An asparagine sits in the site on this target, an HPt domain-containing protein, offering both its amide and its backbone for hydrogen bonds. Beside it lies a nonpolar patch bordered by glutamates.

The target sequence: MIDWQRVRDLRQEIGAEVFDQVVPLFLTEADEAVARLRVARTAPELRDALHALKGNALNLGFTDLARQCQTLETRAEAGETDLPLAEIYVTLHRSRALFLVNLPDLSD

The starting design, a 73-residue minibinder: SPPLFIDVSGLSPEERRRQFRRLRGHIRRLESVIRAKERELAAAGEDSEEAERIRFRISYFLRIIRKLRAQMQ

Co-folded model of the target and the binder:
């Protein structure tokens, strides 16, 4: 679900102080990408919104979400517009909850 | 921890200088990490999944730097 080693590596790279304050920004950017996705109508719009959400997922270590975004992005690149987006929303919701519940433990 | 994203308009000149020094420190750290990531990117396969992850990470840090710099305008 979440690649915690990648999250710990990020925290070590940028320092705990910066990490603690940019995590809300990463989550806000994921919300913005979902908002774009909800209103996207054309295949390019879907592709671009899924690409952005994939980037947020990769940065937060949300590996299941990143894989789902990649699969649907590829389908949008092929011109599909009738995509099963509900799974994206469910996976983001669950990943966020799991991430936030376990985030304090990251500091030990 | 002090917030990274602050309203500086109400701060005294001394408080503003202190906050700007702190923000510049964070920017320098992020720039150093970006340079390390750029070296990792050069070593990665051009179209690899690793390269894609590195590009997304660099993009995030650049956006954070842009937001921090905007506060010091």
């Amino acid at each position: 679900m979440i690649d915690w080693q990648r999250v710990r590596d990020l925290r070590q790279e940028i320092g705990a102080e910066v990490f603690d304050q940019v995590v809300p920004l990463f989550l806000t950017e994921a919300d913005e990408a979902v908002a774009r996705l909800r209103v996207a109508r054309t295949a390019p719009e879907l592709r671009d919104a899924l690409h952005a959400l994939k980037g947020n997922a990769l940065n937060l270590g949300f590996t299941d979400l990143a894989r789902q975004c990649q699969t649907l992005e590829t389908r949008a690149e092929a011109g599909e517009t009738d995509l099963p987006l509900a799974e994206i929303y469910v996976t983001l919701h669950r990943s966020r909850a799991l991430f936030l519940v376990n985030l304090p433990d990251l500091s030990d | 921890s002090p917030p990274l994203f602050i309203d500086v308009s109400g701060l005294s000149p001394e408080e503003r200088r202190r906050q700007f020094r702190r923000l510049r420190g964070h920017i320098r750290r992020l720039e150093s990490v970006i340079r390390a990531k750029e070296r990792e990117l050069a070593a990665a396969g051009e179209d690899s999944e690793e390269a894609e992850r590195i590009r997304f990470r660099i993009s995030y840090f650049l956006r954070i730097i842009r937001k921090l710099r905007a506060q010091m305008q």

That asparagine is the target's N59. The binder's second helix runs past it and the target's L10 and F26, while the first helix and an N-terminal loop cover the target from E13 to L25. All structures and outcomes here come from computation, not from measurement. Each round makes replacements in the parent, the best design so far.

Round 1 is R to M at position 29, in the first helix, where the arginine rests on the target's I14 and hydrogen-bonds to the backbone of E13 and I14. With methionine in place, the binder is predicted to bind about as well, so the parent stays. Methionine keeps only the packing, which suggests those hydrogen bonds add little.

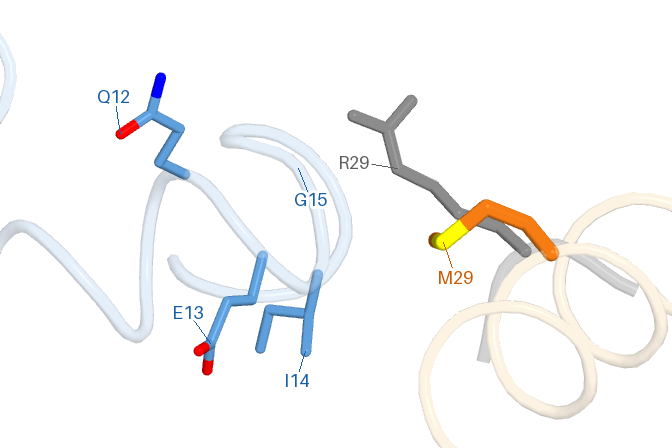
R to M at binder position 29, with the old side chain gray, the new one orange and the target's Q12, E13, I14 and G15 blue. These views use one predicted model apiece and draw its polar contacts as dashes; some don't hold up in repeat predictions, and the text doesn't count them.

Round 2 combines L to S at position 4 with R to L at position 57. The loop leucine lies against the target's V18 and Q21; the arginine, in the second helix, touches L10, pairs with E13 and hydrogen-bonds to N59. The predicted effect is a looser hold, and neither is kept. Serine finds no steady partner, and the new leucine only grazes the target's L10 and N59. Either loss could be responsible.

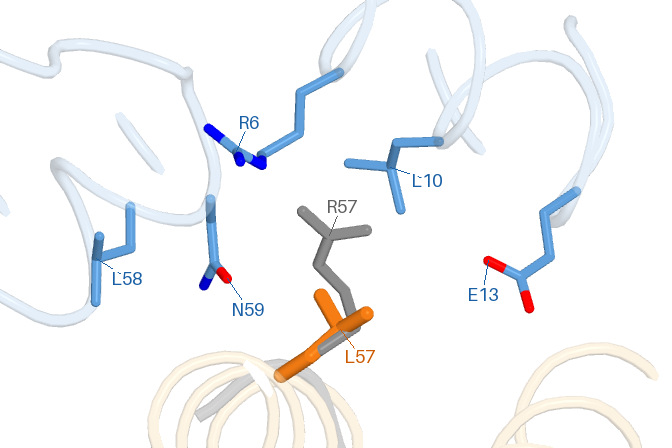
R to L at binder position 57, with the target's L10, E13 and N59.

Round 3 makes P to G at position 3 and Y to E at position 60. The proline skims the target's Q21, while the tyrosine contacts F26, N56 and N59 and hydrogen-bonds to N56. Judged against the parent, the modelled hold is neither firmer nor looser, and the parent stands. Glutamate hydrogen-bonds to the target's N59, and the binder's K67 gains a salt bridge to the target's E29, perhaps offsetting lost packing.

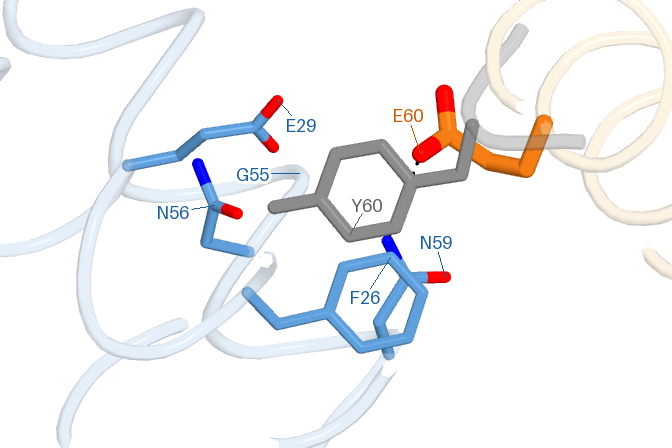
Y to E at binder position 60, with the target's F26, N56 and N59.

Round 4 tries R to W at position 29, again replacing the arginine that reaches the target's backbone at E13 and I14. With tryptophan there, predicted binding is about the same, and it is not adopted. The ring hardly meets either residue, so this position seems to bear little load.

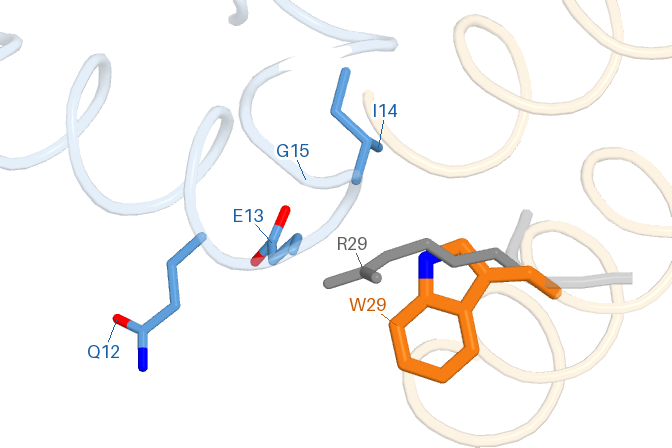
R to W at binder position 29, beside the target's E13 and I14.

Round 5 is Y to M at position 60, removing the ring that sits against the target's F26, N56 and N59. The computed hold is tighter, and this becomes the parent. Methionine gives up the target's N56 and nestles against L10, F26 and N59. A flexible nonpolar chain probably fits this partly greasy spot more comfortably than a rigid ring.

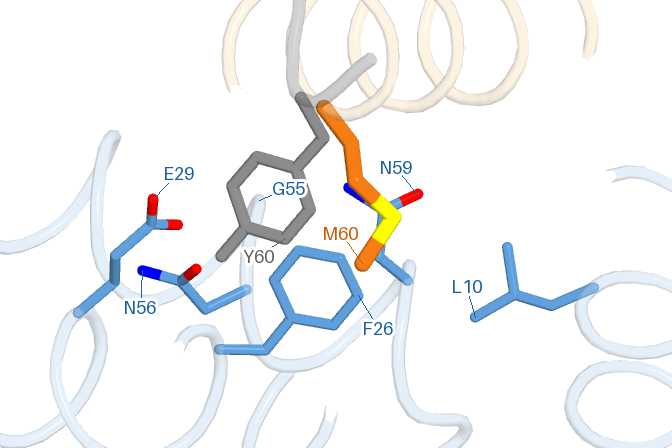
Y to M at binder position 60, among the target's L10, F26, N56 and N59.

Round 6 makes L to F at position 68, a second-helix leucine with no lasting target contact. Against the parent, the predicted hold is essentially unchanged, so leucine stays. The larger side chain reaches the target's V18, but that contact apparently counts for little here.

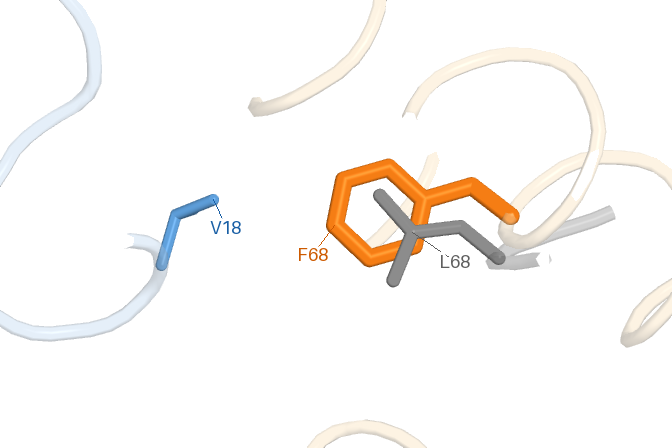
L to F at binder position 68, with the target's V18.

Round 7 is R to H at position 22, where the first helix forms a salt bridge with the target's E17. With histidine in place, the binder is expected to bind much as before, and the parent is retained. Histidine hydrogen-bonds to the same glutamate, so one polar contact plausibly stands in for another.

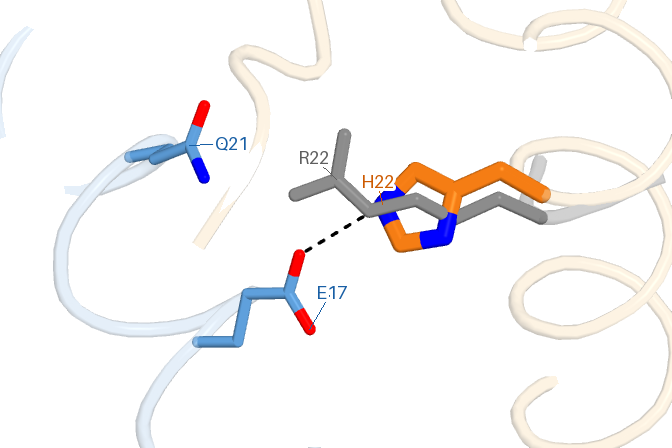
R to H at binder position 22, near the target's E17 and Q21.

Round 8 brings L to I at position 30, D to G at position 47 and R to K at position 63. The leucine touches the target's I14, the loop aspartate has no steady target partner, and the arginine lies along the target's E29 in a salt bridge. The predicted effect is a tighter hold, and all three carry forward. Isoleucine stays on I14, and lysine keeps the bridge while leaning on the target's F26. The binder's I64 also takes up contact with I14 as its R29 slips off. Better nonpolar packing may explain the gain, or glycine may relax the loop; no replacement is tested alone.

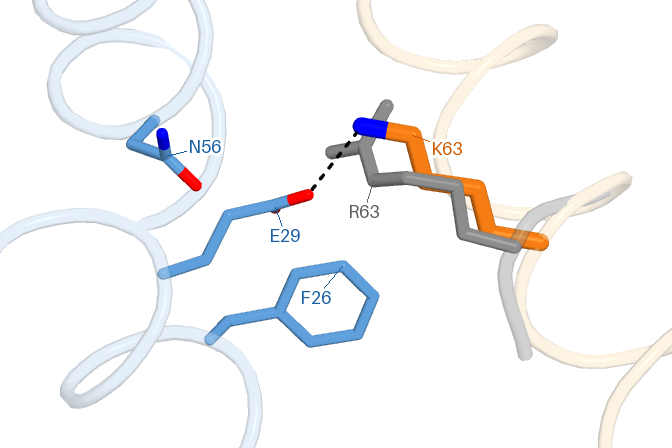
R to K at binder position 63, with the target's F26, E29 and N56.

Round 9 pairs M to F at position 60 with A to K at position 70. The methionine sits against the target's L10, F26 and N59; the alanine is off the interface. Judged against the parent, the modelled hold is looser, and both are dropped. Phenylalanine touches the same residues and lysine finds no partner, so the contacts do not explain the loss. A stiff ring may fit poorly, though the lysine cannot be excluded.

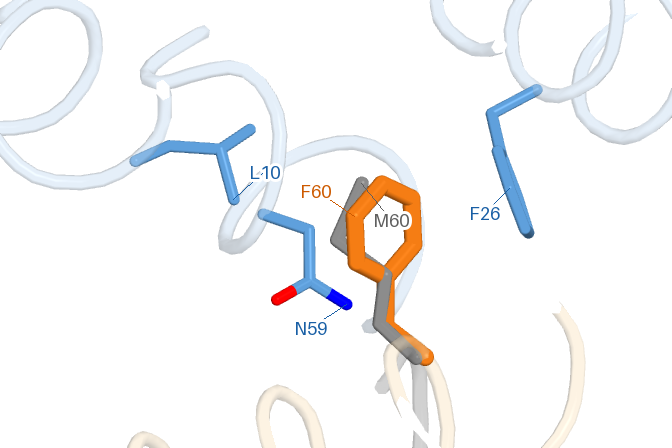
M to F at binder position 60, with the target's L10, F26 and N59.

Round 10 makes L to S at position 4 and F to Q at position 56. The leucine covers the target's E17, V18 and Q21; the phenylalanine spreads over H51, K54, G55 and L58, its backbone hydrogen-bonded to N59. With these in place, the binder is predicted to bind far worse, and the parent stays. Serine merely brushes Q21, glutamine keeps only G55, and the binder's E52 loses its salt bridge to the target's K54. A glycine in a helix leaves room for a broad ring, so losing the phenylalanine is probably costly, but the loop loses its grip too.

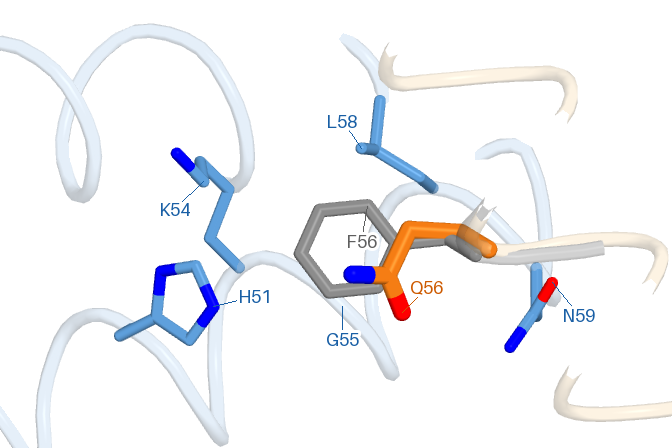
F to Q at binder position 56, with the target's H51, K54, G55, L58 and N59.

Round 11 combines Q to H at position 19, in the first helix, with L to F at position 68. Neither old residue steadily touches the target. The computed hold is tighter, and both join the parent. Phenylalanine again reaches the target's V18, while histidine stays out of contact. Since phenylalanine alone made no difference in an earlier parent, the gain may depend on the histidine or on the replacements adopted in between; the contacts do not settle it.

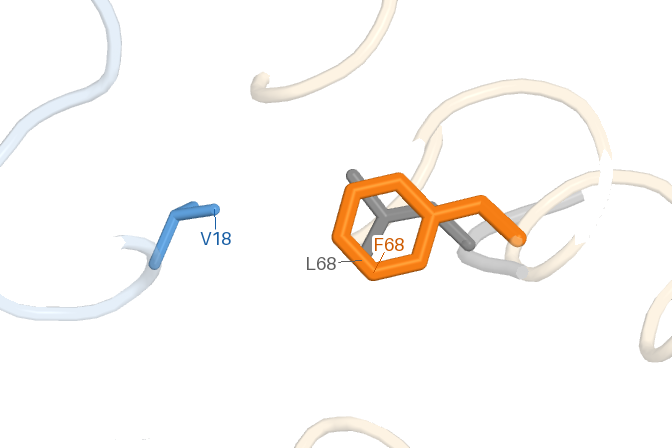
L to F at binder position 68, beside the target's V18.

Round 12 makes R to K at position 22, R to Y at position 57 and M to S at position 60. On the target, the first arginine pairs with E17, the second engages L10, E13 and N59, and the methionine touches L10, F26 and N59. Relative to the parent, the predicted hold is looser, and none is kept. Lysine preserves its salt bridge, but tyrosine scarcely reaches N59. Serine touches F26 and hydrogen-bonds to N59, leaving L10. The lost polar network and the smaller side chain at position 60 are both plausible causes.

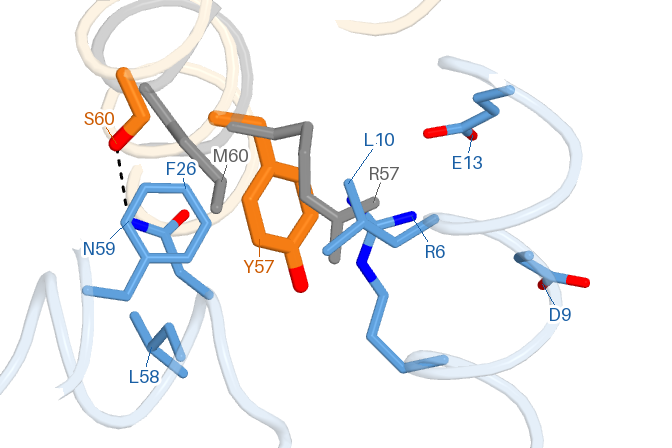
R to Y at binder position 57 and M to S at position 60, with the target's L10, E13, F26 and N59.

Round 13 brings E to Q at position 15, R to A at position 53 and F to Y at position 61. The glutamate is off the interface, the arginine lies against the target's L58 and like-charged R6, and the phenylalanine meets L10, E13 and I14. With all three in place, expected binding is about the same, so the parent stands. Alanine largely withdraws from contact, and tyrosine hydrogen-bonds to E13. Relief of charge repulsion may be balanced by lost packing.

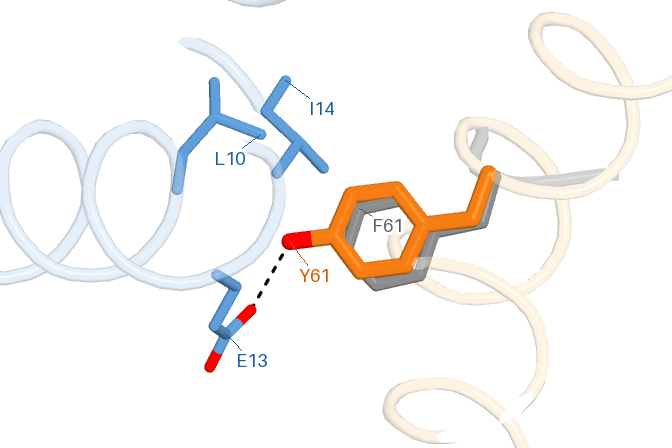
F to Y at binder position 61, with the target's L10, E13 and I14.

Round 14 joins R to H at position 29 with F to Y at position 61. In this parent the arginine hydrogen-bonds to the backbone of the target's Q12, and the ring rests on L10, E13 and I14. The modelled hold is neither tighter nor looser, and nothing carries forward. Histidine bonds to the backbone of E13, and tyrosine adds its own bond to that residue. The hydroxyl may only recover what it loses in leaving water.

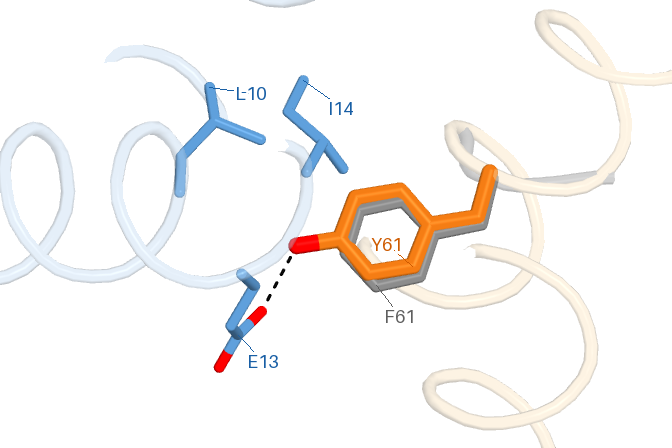
F to Y at binder position 61, beside the target's L10, E13 and I14.

Round 15 tries R to H at position 29 with R to A at position 53, replacing the arginines at the target's Q12 backbone and at its R6 and L58. Judged against the parent, the predicted hold is much the same, and both are set aside. Histidine contacts the target's E13 backbone and I14, while alanine hardly reaches R6 or L58. Neither arginine appears essential.

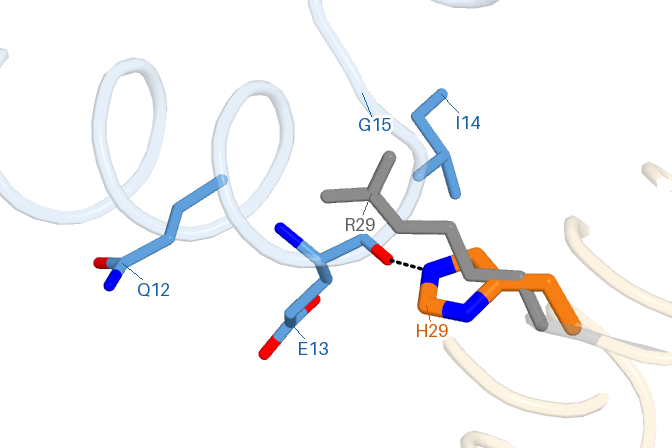
R to H at binder position 29, with the target's Q12, E13 and I14.

Round 16 makes P to Y at position 2, F to S at position 5 and M to W at position 60. The proline's backbone hydrogen-bonds to the target's Q21, the phenylalanine covers Q21, V22 and L25, and the methionine meets L10, F26 and N59. With these in place, the binder is predicted to bind far worse, and the parent stays. Tyrosine moves to the target's P24 and T28, serine loses contact, and the binder's L4 shifts off the target's E17 and V18. Tryptophan keeps methionine's partners and adds the target's V22 and E29. A displaced loop, an oversized ring or both may be to blame.

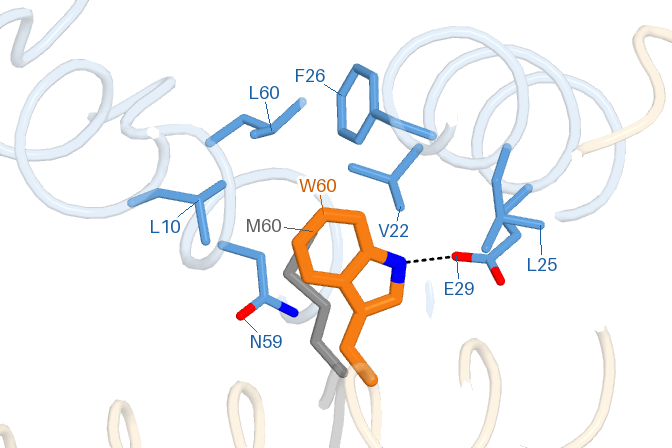
M to W at binder position 60, among the target's L10, V22, F26, E29 and N59.

The best design overall is the one from round 11, carrying H19, I30, G47, M60, K63 and F68. It is predicted to bind far better than the start, and its interface is modelled with confidence.

Its sequence: SPPLFIDVSGLSPEERRRHFRRLRGHIRRIESVIRAKERELAAAGEGSEEAERIRFRISMFLKIIRKFRAQMQ

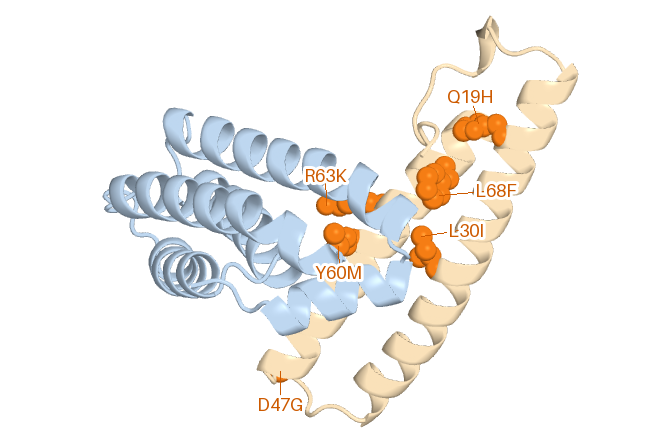
The whole final complex, with the target pale blue, the binder pale orange and the side chains that differ from the start as orange spheres.

The predictions favor a second helix that surrounds the target's N59 with complementary side chains: an aromatic ring at binder position 56 over the target's G55, an arginine at 57 linking the target's E13 and N59, and a flexible nonpolar chain at 60 against the target's L10 and F26. They also favor large nonpolar residues at loop positions 4 and 5, covering the target's V18, V22 and L25. Only methionine at 60 improves predicted binding as a lone replacement; the other preferences are inferred from combinations. The binder's I30, G47 and K63 are favored as a group, as are its H19 and F68.

Binder positions 22, 29 and 53 tolerate the replacements tried, and 61 accepts tyrosine as well as phenylalanine. What the predictions argue against is small or polar side chains at 4, 5 and 56, giving up the arginine at 57, and trading the methionine at 60 for a bulky ring, even one that touches more of the target.